Side-chain swaps in a nanobody against a bacterial transmembrane protein

The surface covered by the binder was a largely helical patch of the target, a bacterial transmembrane protein, where exposed leucine and alanine side chains lay among acidic residues and arginines. The binder was a nanobody (VHH). Every structure and outcome described here was computed, and none was measured.

Target sequence: MTGVAPEALAVLDFWFLLPDHPGHGTYRPEWFRKDAAFDATIRDRFGAAVEAALNTTLDAGPDEALLARILLLDQFTRNIFRDTPRAFTGDAQALGLAETLVGAGRDKNLSPFQRWFAYLPFEHGESLLDQERAVALFAGLRREMKTAAFDSAYDYAIRHREVIARFGRFPHRNAILGRASTPEEIEFLKQAGSSF

Starting nanobody sequence: EVQLVESGGGLVQAGGSLRLSCAASGFTSSNYDSGWYRQAPGKQRVVVASIFGDGSTRYPDSVKGRFTISRDNAKNTVYLQMNSLKPEDTAVYYCAKRRLPSSSGLEHWGQGTQVTVSS

Here is the predicted structure of the unmutated complex.
């Protein structure tokens, strides 16, 4: 991967595993599970990289460098800063990077599991237009891969869109962000699965 | 200030056609996502057509083959061609636009145009 900085390669190798690892190219439950030990590993190995990404911009580079930065801004922030507003502060930059990859068709150079994470910034947006982009992208992945993992990814995209269509925002972020919930949002938050 | 204004709604008999227009003022980008949405009384606003920055389009199954989104960036206008209309297509129709890259985060919505399909 010519031109990709060692730090970006380290992020990708950590998240997707090296090609000779038995789990390479397979779904990893760690990606979407709350796990304090996994969070601590990310903090110890990548905390400085996450802080640097949050305090700088990058809008050019190889596909893999842009993806690594999306992971730092959109995923590792959620592991490191769980239940704080900082978990979401990288989302706008990550969305811009995702738009760069998708808008130029460069996402097609990535593997299906890499594309999953390149597309999550759209799913995390509190905008119906972002949500429609996410649903379209995950529908494409589901058509290509036809596995339980990618069926589930598409189902989560649909569920996220339903929440934004109903409330215009994600109610589970309200307490974290200091946003007062409406009575309807309070009732919604009592339901299982309301927090993804 | 960005303003989006929908037009072309009205009363039409089932099987008929309408063409909606969404004219933008103050919107100066040719690189944007846009879409048409509809909302029937007491229901959620739902997408009926999307057009993305690269020109690709997407439609829900309920309107696929009957509705076509298009755009004319010289006129700063997005269109929805609606054919073979059914009573269940009755709703207020809204357009939305958002400039890419969306680092500013601002999406714009029109005020809506009523479409009524009589049986």
């Amino acid at each position: 991967m010519t031109g990709v900085a060692p730090e970006a390669l380290a992020v990708l190798d950590f998240w997707f595993l090296l090609p000779d690892h038995p789990g390479h190219g397979t779904y990893r439950p760690e990606w979407f599970r709350k796990d304090a030990a996994f969070d601590a590993t990310i903090r110890d190995r990548f905390g400085a990289a996450v802080e640097a990404a949050l305090n700088t911009t990058l809008d050019a580079g190889p596909d893999e460098a842009l993806l690594a930065r999306i992971l730092l801004l959109d995923q590792f922030t959620r592991n490191i800063f769980r239940d704080t507003p900082r978990a979401f502060t990288g989302d706008a930059q990550a969305l811009g990077l995702a738009e760069t990859l998708v808008g130029a068709g460069r996402d097609k150079n990535l593997s299906p599991f890499q594309r999953w994470f390149a597309y999550l910034p759209f799913e995390h947006g509190e905008s119906l237009l972002d949500q429609e982009r996410a649903v379209a992208l995950f529908a494409g992945l589901r058509r290509e891969m036809k596995t339980a993992a990618f069926d589930s990814a598409y189902d989560y995209a649909i569920r996220h869109r339903e929440v934004i269509a109903r409330f215009g925002r994600f109610p589970h972020r309200n307490a974290i962000l200091g946003r007062a919930s409406t009575p309807e949002e309070i009732e919604f938050l009592k339901q299982a699965g309301s927090s993804f | 200030e960005v303003q989006l204004v929908e037009s072309g709604g009205g009363l039409v008999q089932a099987g008929g056609s309408l063409r909606l227009s969404c004219a933008a003022s103050g919107f100066t980008s040719s690189n944007y996502d846009s879409g048409w949405y509809r909302q029937a009384p007491g229901k959620q606003r739902v997408v009926v057509a999307s057009i993305f920055g690269d020109g690709s389009t997407r439609y829900p199954d309920s309107v696929k083959g009957r509705f076509t989104i298009s755009r004319d960036n010289a006129k700063n206008t997005v269109y929805l061609q609606m054919n073979s209309l059914k009573p269940e297509d009755t709703a207020v129709y809204y357009c939305a636009k958002r400039r890419l890259p969306s680092s500013s985060g601002l999406e714009h919505w029109g005020q809506g145009t009523q479409v009524t399909v009589s049986s």

Residues were numbered sequentially along each chain, without an antibody numbering scheme. In each round, one or two swaps were made in the template, meaning the best design up to that point, and the variant was compared with it.

1. Next to the template, the variant with F to E at position 52 was predicted to bind far worse. In CDR2, the binder's F52 had rested against target residues E132, R133 and A136, whereas the variant could not be placed reliably on the target. Glutamate probably gave up a broad packing surface while bringing a negative charge close to the target's E132. F52 was retained.

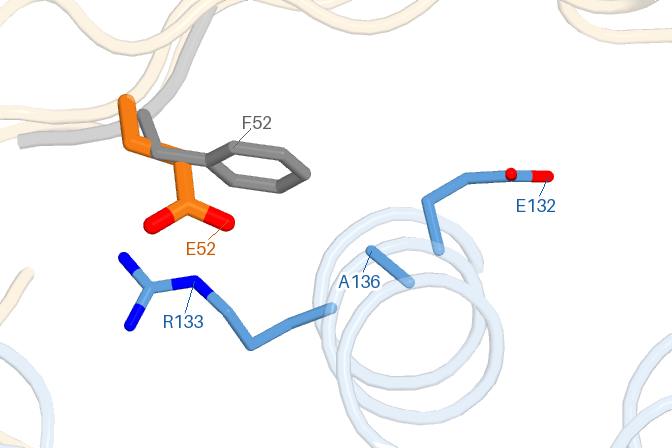
F to E at position 52, overlaid on the template's pose, with the old side chain in gray, the new one in orange and target residues E132, R133 and A136 in blue. Here and below, any dashes link polar atoms that lie close in one sampled model; only those that persist from model to model count as bonds in the text.

2. With G to Q at position 53, modelled engagement of the target persisted essentially unchanged. This CDR2 glycine had only grazed the target's R133, and glutamine merely brushed target residues G103 and R133. The flexible side chain apparently found room without forming a useful interaction, and the swap was not carried forward.

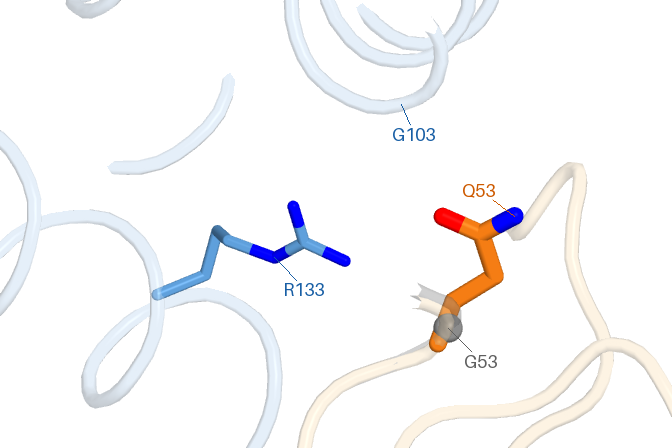
G to Q at position 53, with target residues G103 and R133.

3. The variant with P to Y at position 101 showed greatly reduced predicted binding. The binder's P101, in CDR3, had made only marginal contact with the target's E99, so lost contacts did not explain why no credible complex emerged. Proline restricts the backbone and may have held the loop in shape, or tyrosine may have been too bulky here. The proline stayed.

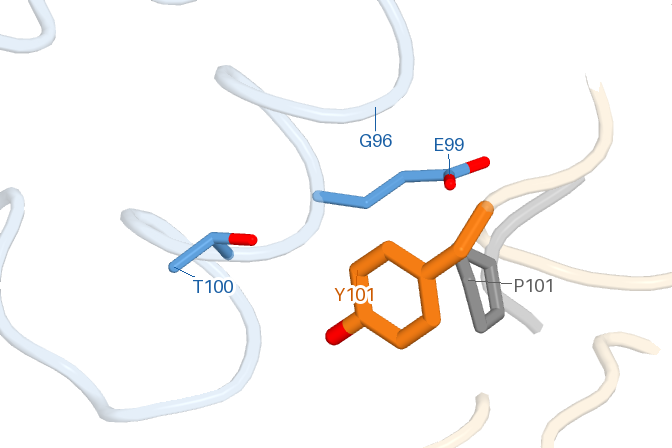
P to Y at position 101, with target residues G96, E99 and T100.

4. For R to Y at position 98, computed affinity declined steeply. From CDR3, the binder's R98 had formed a salt bridge with the target's D130, hydrogen-bonded to its S127 and lain against its L129. The variant had no well-defined binding position, plausibly because a rigid, neutral ring could not replace a flexible cation beside the aspartate. The template was unchanged.

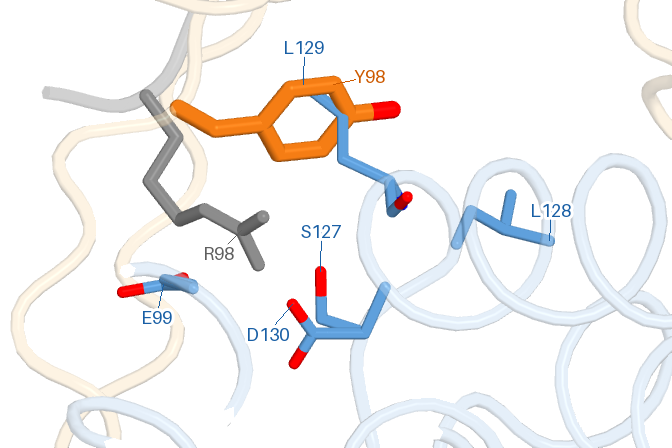
R to Y at position 98, overlaid on the template's pose, with target residues E99, S127, L128, L129 and D130.

5. The prediction for F to V at position 52 placed it far below the template. No dependable model of the complex was obtained. Valine is nonpolar but short, and it probably could not cover target residues E132, R133 and A136 as the ring had. Together with round 1, this suggested that size and shape mattered here as well as hydrophobicity, and F52 again remained.

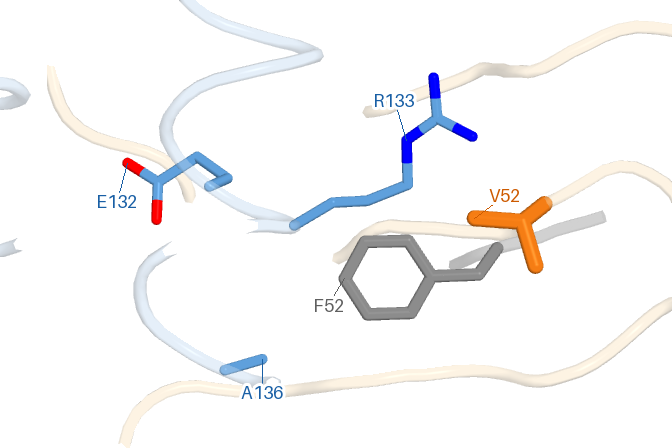
F to V at position 52, with target residues E132, R133 and A136.

6. The computed verdict on A to M at position 96 was that binding worsened greatly. At the base of CDR3, the binder's A96 had sat against the target's L129, and with methionine the nanobody's placement became uncertain. A methyl group already reached the leucine, so a longer chain likely crowded it. Alanine was kept.

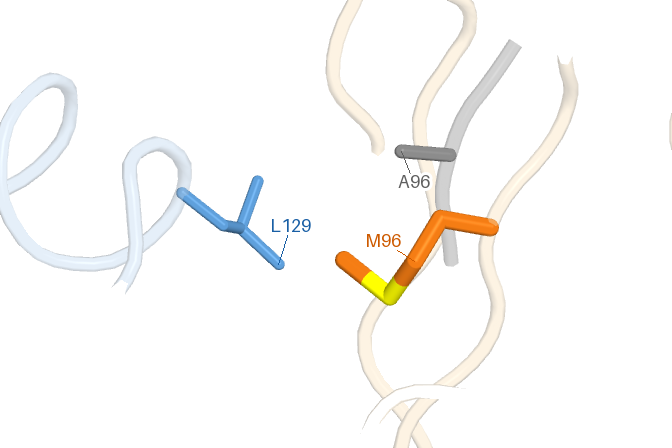
A to M at position 96, with target residue L129.

7. Compared with the template, the variant with S to Y at position 102 and E to K at position 107 was expected to bind far worse. Both positions lay in CDR3. The binder's S102 had made a backbone hydrogen bond to the target's E99, while its E107 had hydrogen-bonded to target S127 and leaned on target S127 and L129. No trustworthy complex was predicted for the variant. Added bulk, charge reversal or both could have been responsible, and neither swap was adopted.

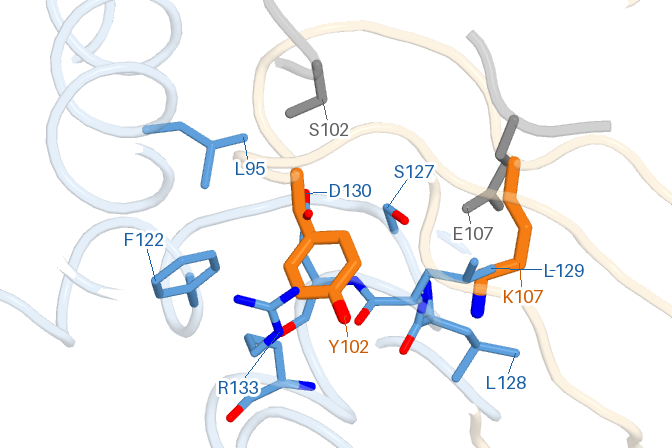
S to Y at position 102 and E to K at position 107, overlaid on the template's pose, with target residues including L95, S127, L129 and D130.

8. With G to S at position 53 and S to R at position 103, predicted engagement of the target intensified greatly. The binder's S53 formed a hydrogen bond to the target's R133, which glycine had scarcely reached. At position 103, in CDR3, neither residue held a steady contact. Elsewhere, the binder's framework residues Q44 and W109 gained packing against target A165 and L129, respectively, while its E107 lost packing against that leucine. The new hydrogen bond was a plausible contributor, but the swaps were not tested apart. Both entered the template.

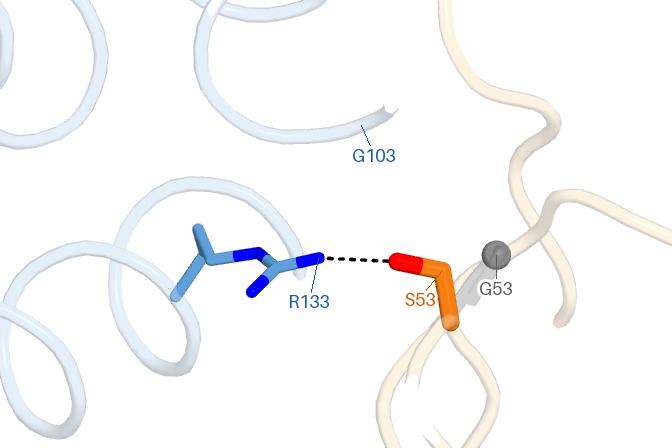
G to S at position 53, with target residues G103 and R133.

9. The variant with L to F at position 100 showed improved binding in the prediction. In CDR3, leucine had covered target residues E99 and G103, and phenylalanine kept these while extending to target V102, F122 and R133. The larger, flat ring presumably filled this partly nonpolar patch more completely. The binder's P101 and E107 also gained packing against target E99 and L129, respectively. Against this, its R98 lost a salt bridge to target E99, its W109 left target L129, and its R58 came near the like-charged target R143. F100 was carried forward.

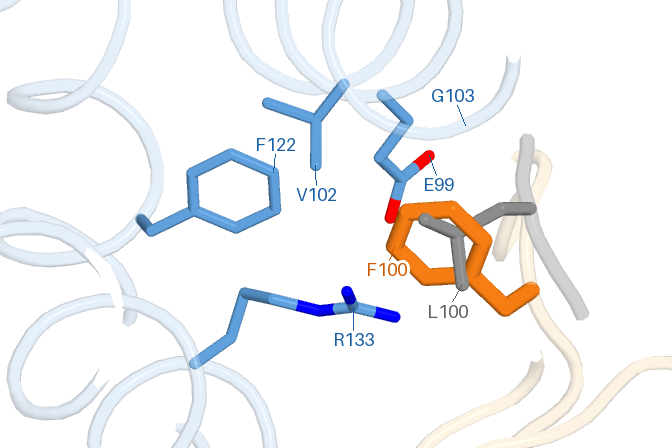
L to F at position 100, with target residues E99, V102, G103, F122 and R133.

10. For S to L at position 34 together with S to W at position 53, predicted affinity fell sharply. The binder's S34, in CDR1, had lain just within reach of the target's L129, and its S53 had bonded to the target's R133. The variant settled into no reliable arrangement with the target. Tryptophan removed the hydrogen-bonding hydroxyl, and either larger residue might have caused crowding, so the loss could not be assigned to one swap. Both serines stayed.

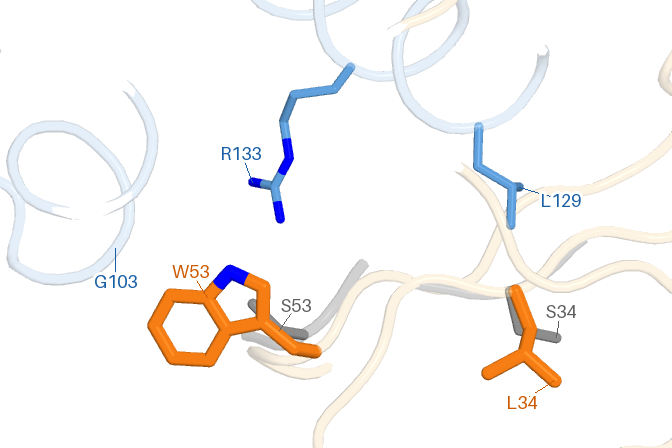
S to L at position 34 and S to W at position 53, overlaid on the template's pose, with target residues G103, L129 and R133.

11. Modelling of R to K at position 98 placed it above the template. Lysine preserved the salt bridge to the target's D130 and lay along its L129, while arginine's hydrogen bond to target S127 disappeared. The binder's E107 no longer packed against target L129. The slimmer cation may have fitted better beside the leucine while still pairing with the aspartate. K98 became part of the template.

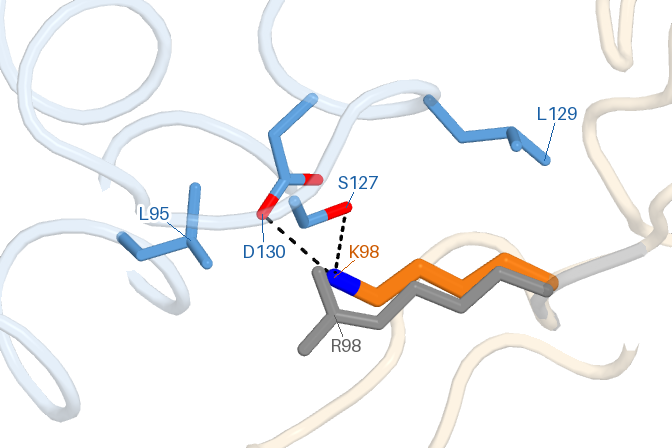
R to K at position 98, with target residues L95, S127, L129 and D130.

12. The verdict on R to M at position 103 was that predicted binding stayed about steady. Both side chains only skimmed the target's E99, so the positive charge appeared dispensable. This pointed, though only indirectly, toward the binder's S53 as the more useful swap of round 8. The template kept R103.

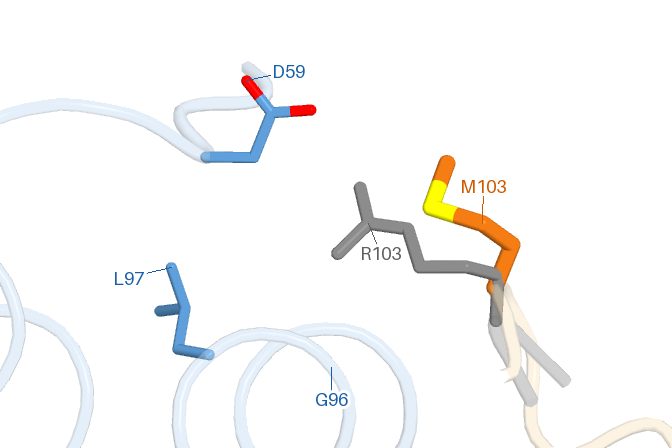
R to M at position 103, with target residues D59, G96 and L97.

13. Next to the template, the variant with S to Y at position 102 alone was modelled as binding far worse. The binder's S102 had held the target's E99 through both backbone and side-chain hydrogen bonds, whereas tyrosine made only glancing contact with target G96 and E99. The binder's K98 gained a salt bridge to target E99 and lost its packing on target L129, which the binder's W109 now met. The ring probably kept the loop from the close approach that serine allowed, and S102 was retained. This swap might have sufficed for the loss in round 7, leaving the effect of E to K at position 107 unresolved.

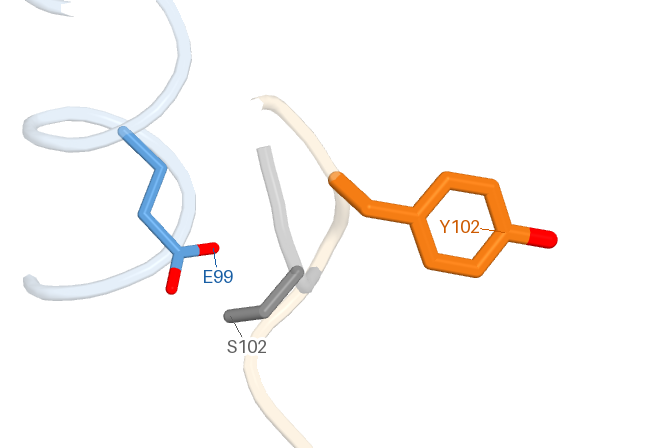
S to Y at position 102, with the earlier binder overlaid on the new pose and target residue E99 drawn.

14. With F to Y at position 100, computed engagement of the target remained much the same. Tyrosine still lay against target residues E99, G103 and F122, lost the packing on target V102, and met target R133 through a hydrogen bond instead. The binder's N31 bonded to the backbone of target G103, its R45 reached target L128, and its K98 paired with target E99. Meanwhile, its K98, P101 and E107 lost packing against target L129, E99 and S127, respectively. Gains and losses seemed to cancel, and F100 stayed.

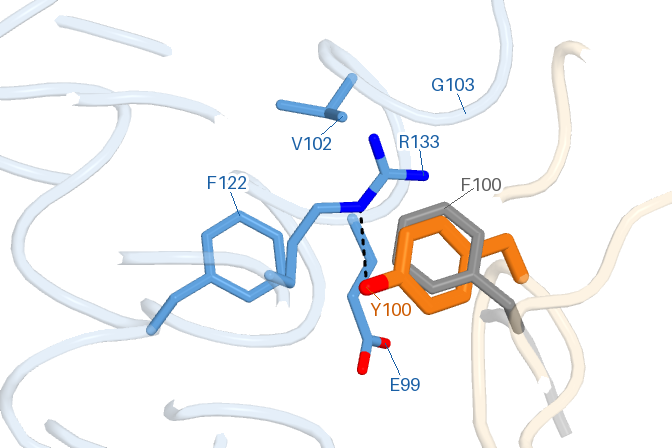
F to Y at position 100, with target residues E99, V102, G103, F122 and R133.

15. The variant with R to Y at position 103 showed essentially unchanged predicted binding. Like arginine, tyrosine hardly met the target's E99, although the binder's E107 regained packing against target L129. Tolerance of charged, aliphatic and aromatic side chains suggested that this position lay at the margin of the interface. The swap was not adopted.

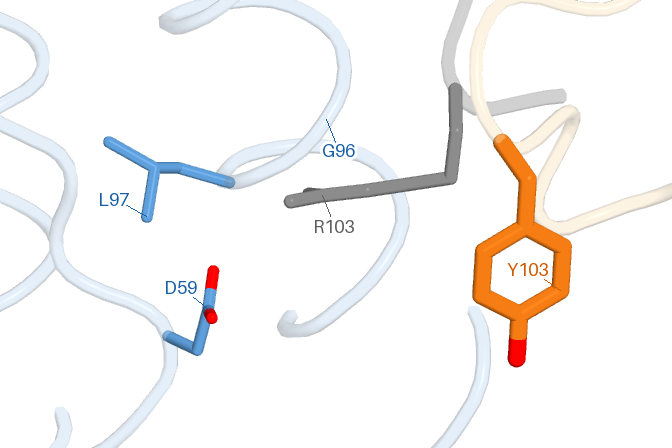
R to Y at position 103, with target residues D59, G96 and L97.

16. For K to S at position 98 combined with R to M at position 103, expected affinity declined severely. The variant yielded no convincing complex. Because methionine at position 103 had been neutral in round 12, the loss most likely arose at position 98. A short, uncharged serine could not reproduce lysine's salt bridge to the target's D130 and probably fell short of its L129. Neither swap was kept.

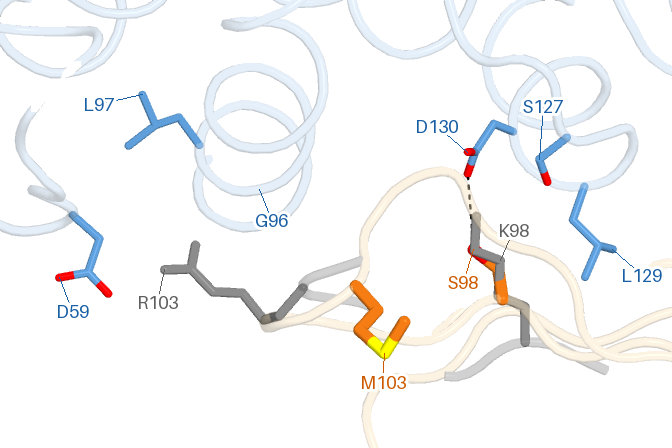
K to S at position 98 and R to M at position 103, with target residues D59, G96, L97, S127, L129 and D130.

The best design overall was the template established in round 11. It carried G to S at position 53, R to K at position 98, L to F at position 100 and S to R at position 103. It was predicted to bind far better than the starting nanobody, and its interface was modelled with confidence.

Final nanobody sequence: EVQLVESGGGLVQAGGSLRLSCAASGFTSSNYDSGWYRQAPGKQRVVVASIFSDGSTRYPDSVKGRFTISRDNAKNTVYLQMNSLKPEDTAVYYCAKKRFPSRSGLEHWGQGTQVTVSS

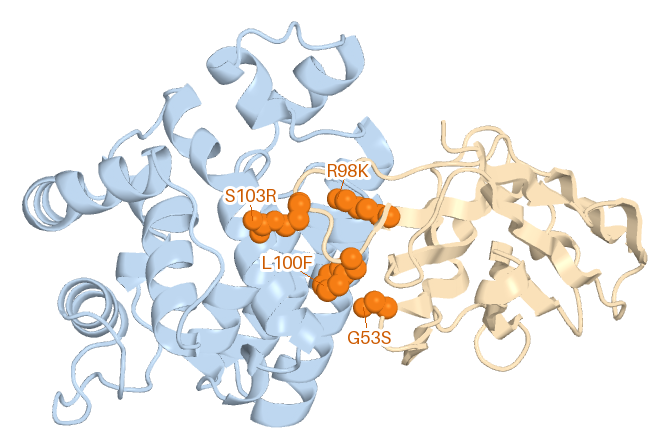
The whole final complex, with the target in pale blue, the binder in pale orange and the side chains that differ from the start as orange spheres.

Against this target, the predictions favored aromatic packing and polar partners around the target's R133. The binder supplied these through phenylalanine at position 52, phenylalanine or tyrosine at position 100, a hydrogen-bonding serine at position 53 and a salt bridge from D33, which was never varied. They also favored a cation at binder position 98 facing target D130, with lysine ahead of arginine, a small alanine at position 96 against target L129, and proline and serine at positions 101 and 102 beside target E99. The binder's Y37, V47, R58, E107 and W109 completed the interface but were not tested individually, while position 103 accepted varied side chains.

The predictions disfavored an acidic or small residue at binder position 52, loss of the positive charge at position 98, and bulky replacements at positions 96, 101 and 102. Leucine at position 34, tryptophan at position 53 and lysine at position 107 appeared only in unfavorable pairs, so the case for avoiding each was less certain.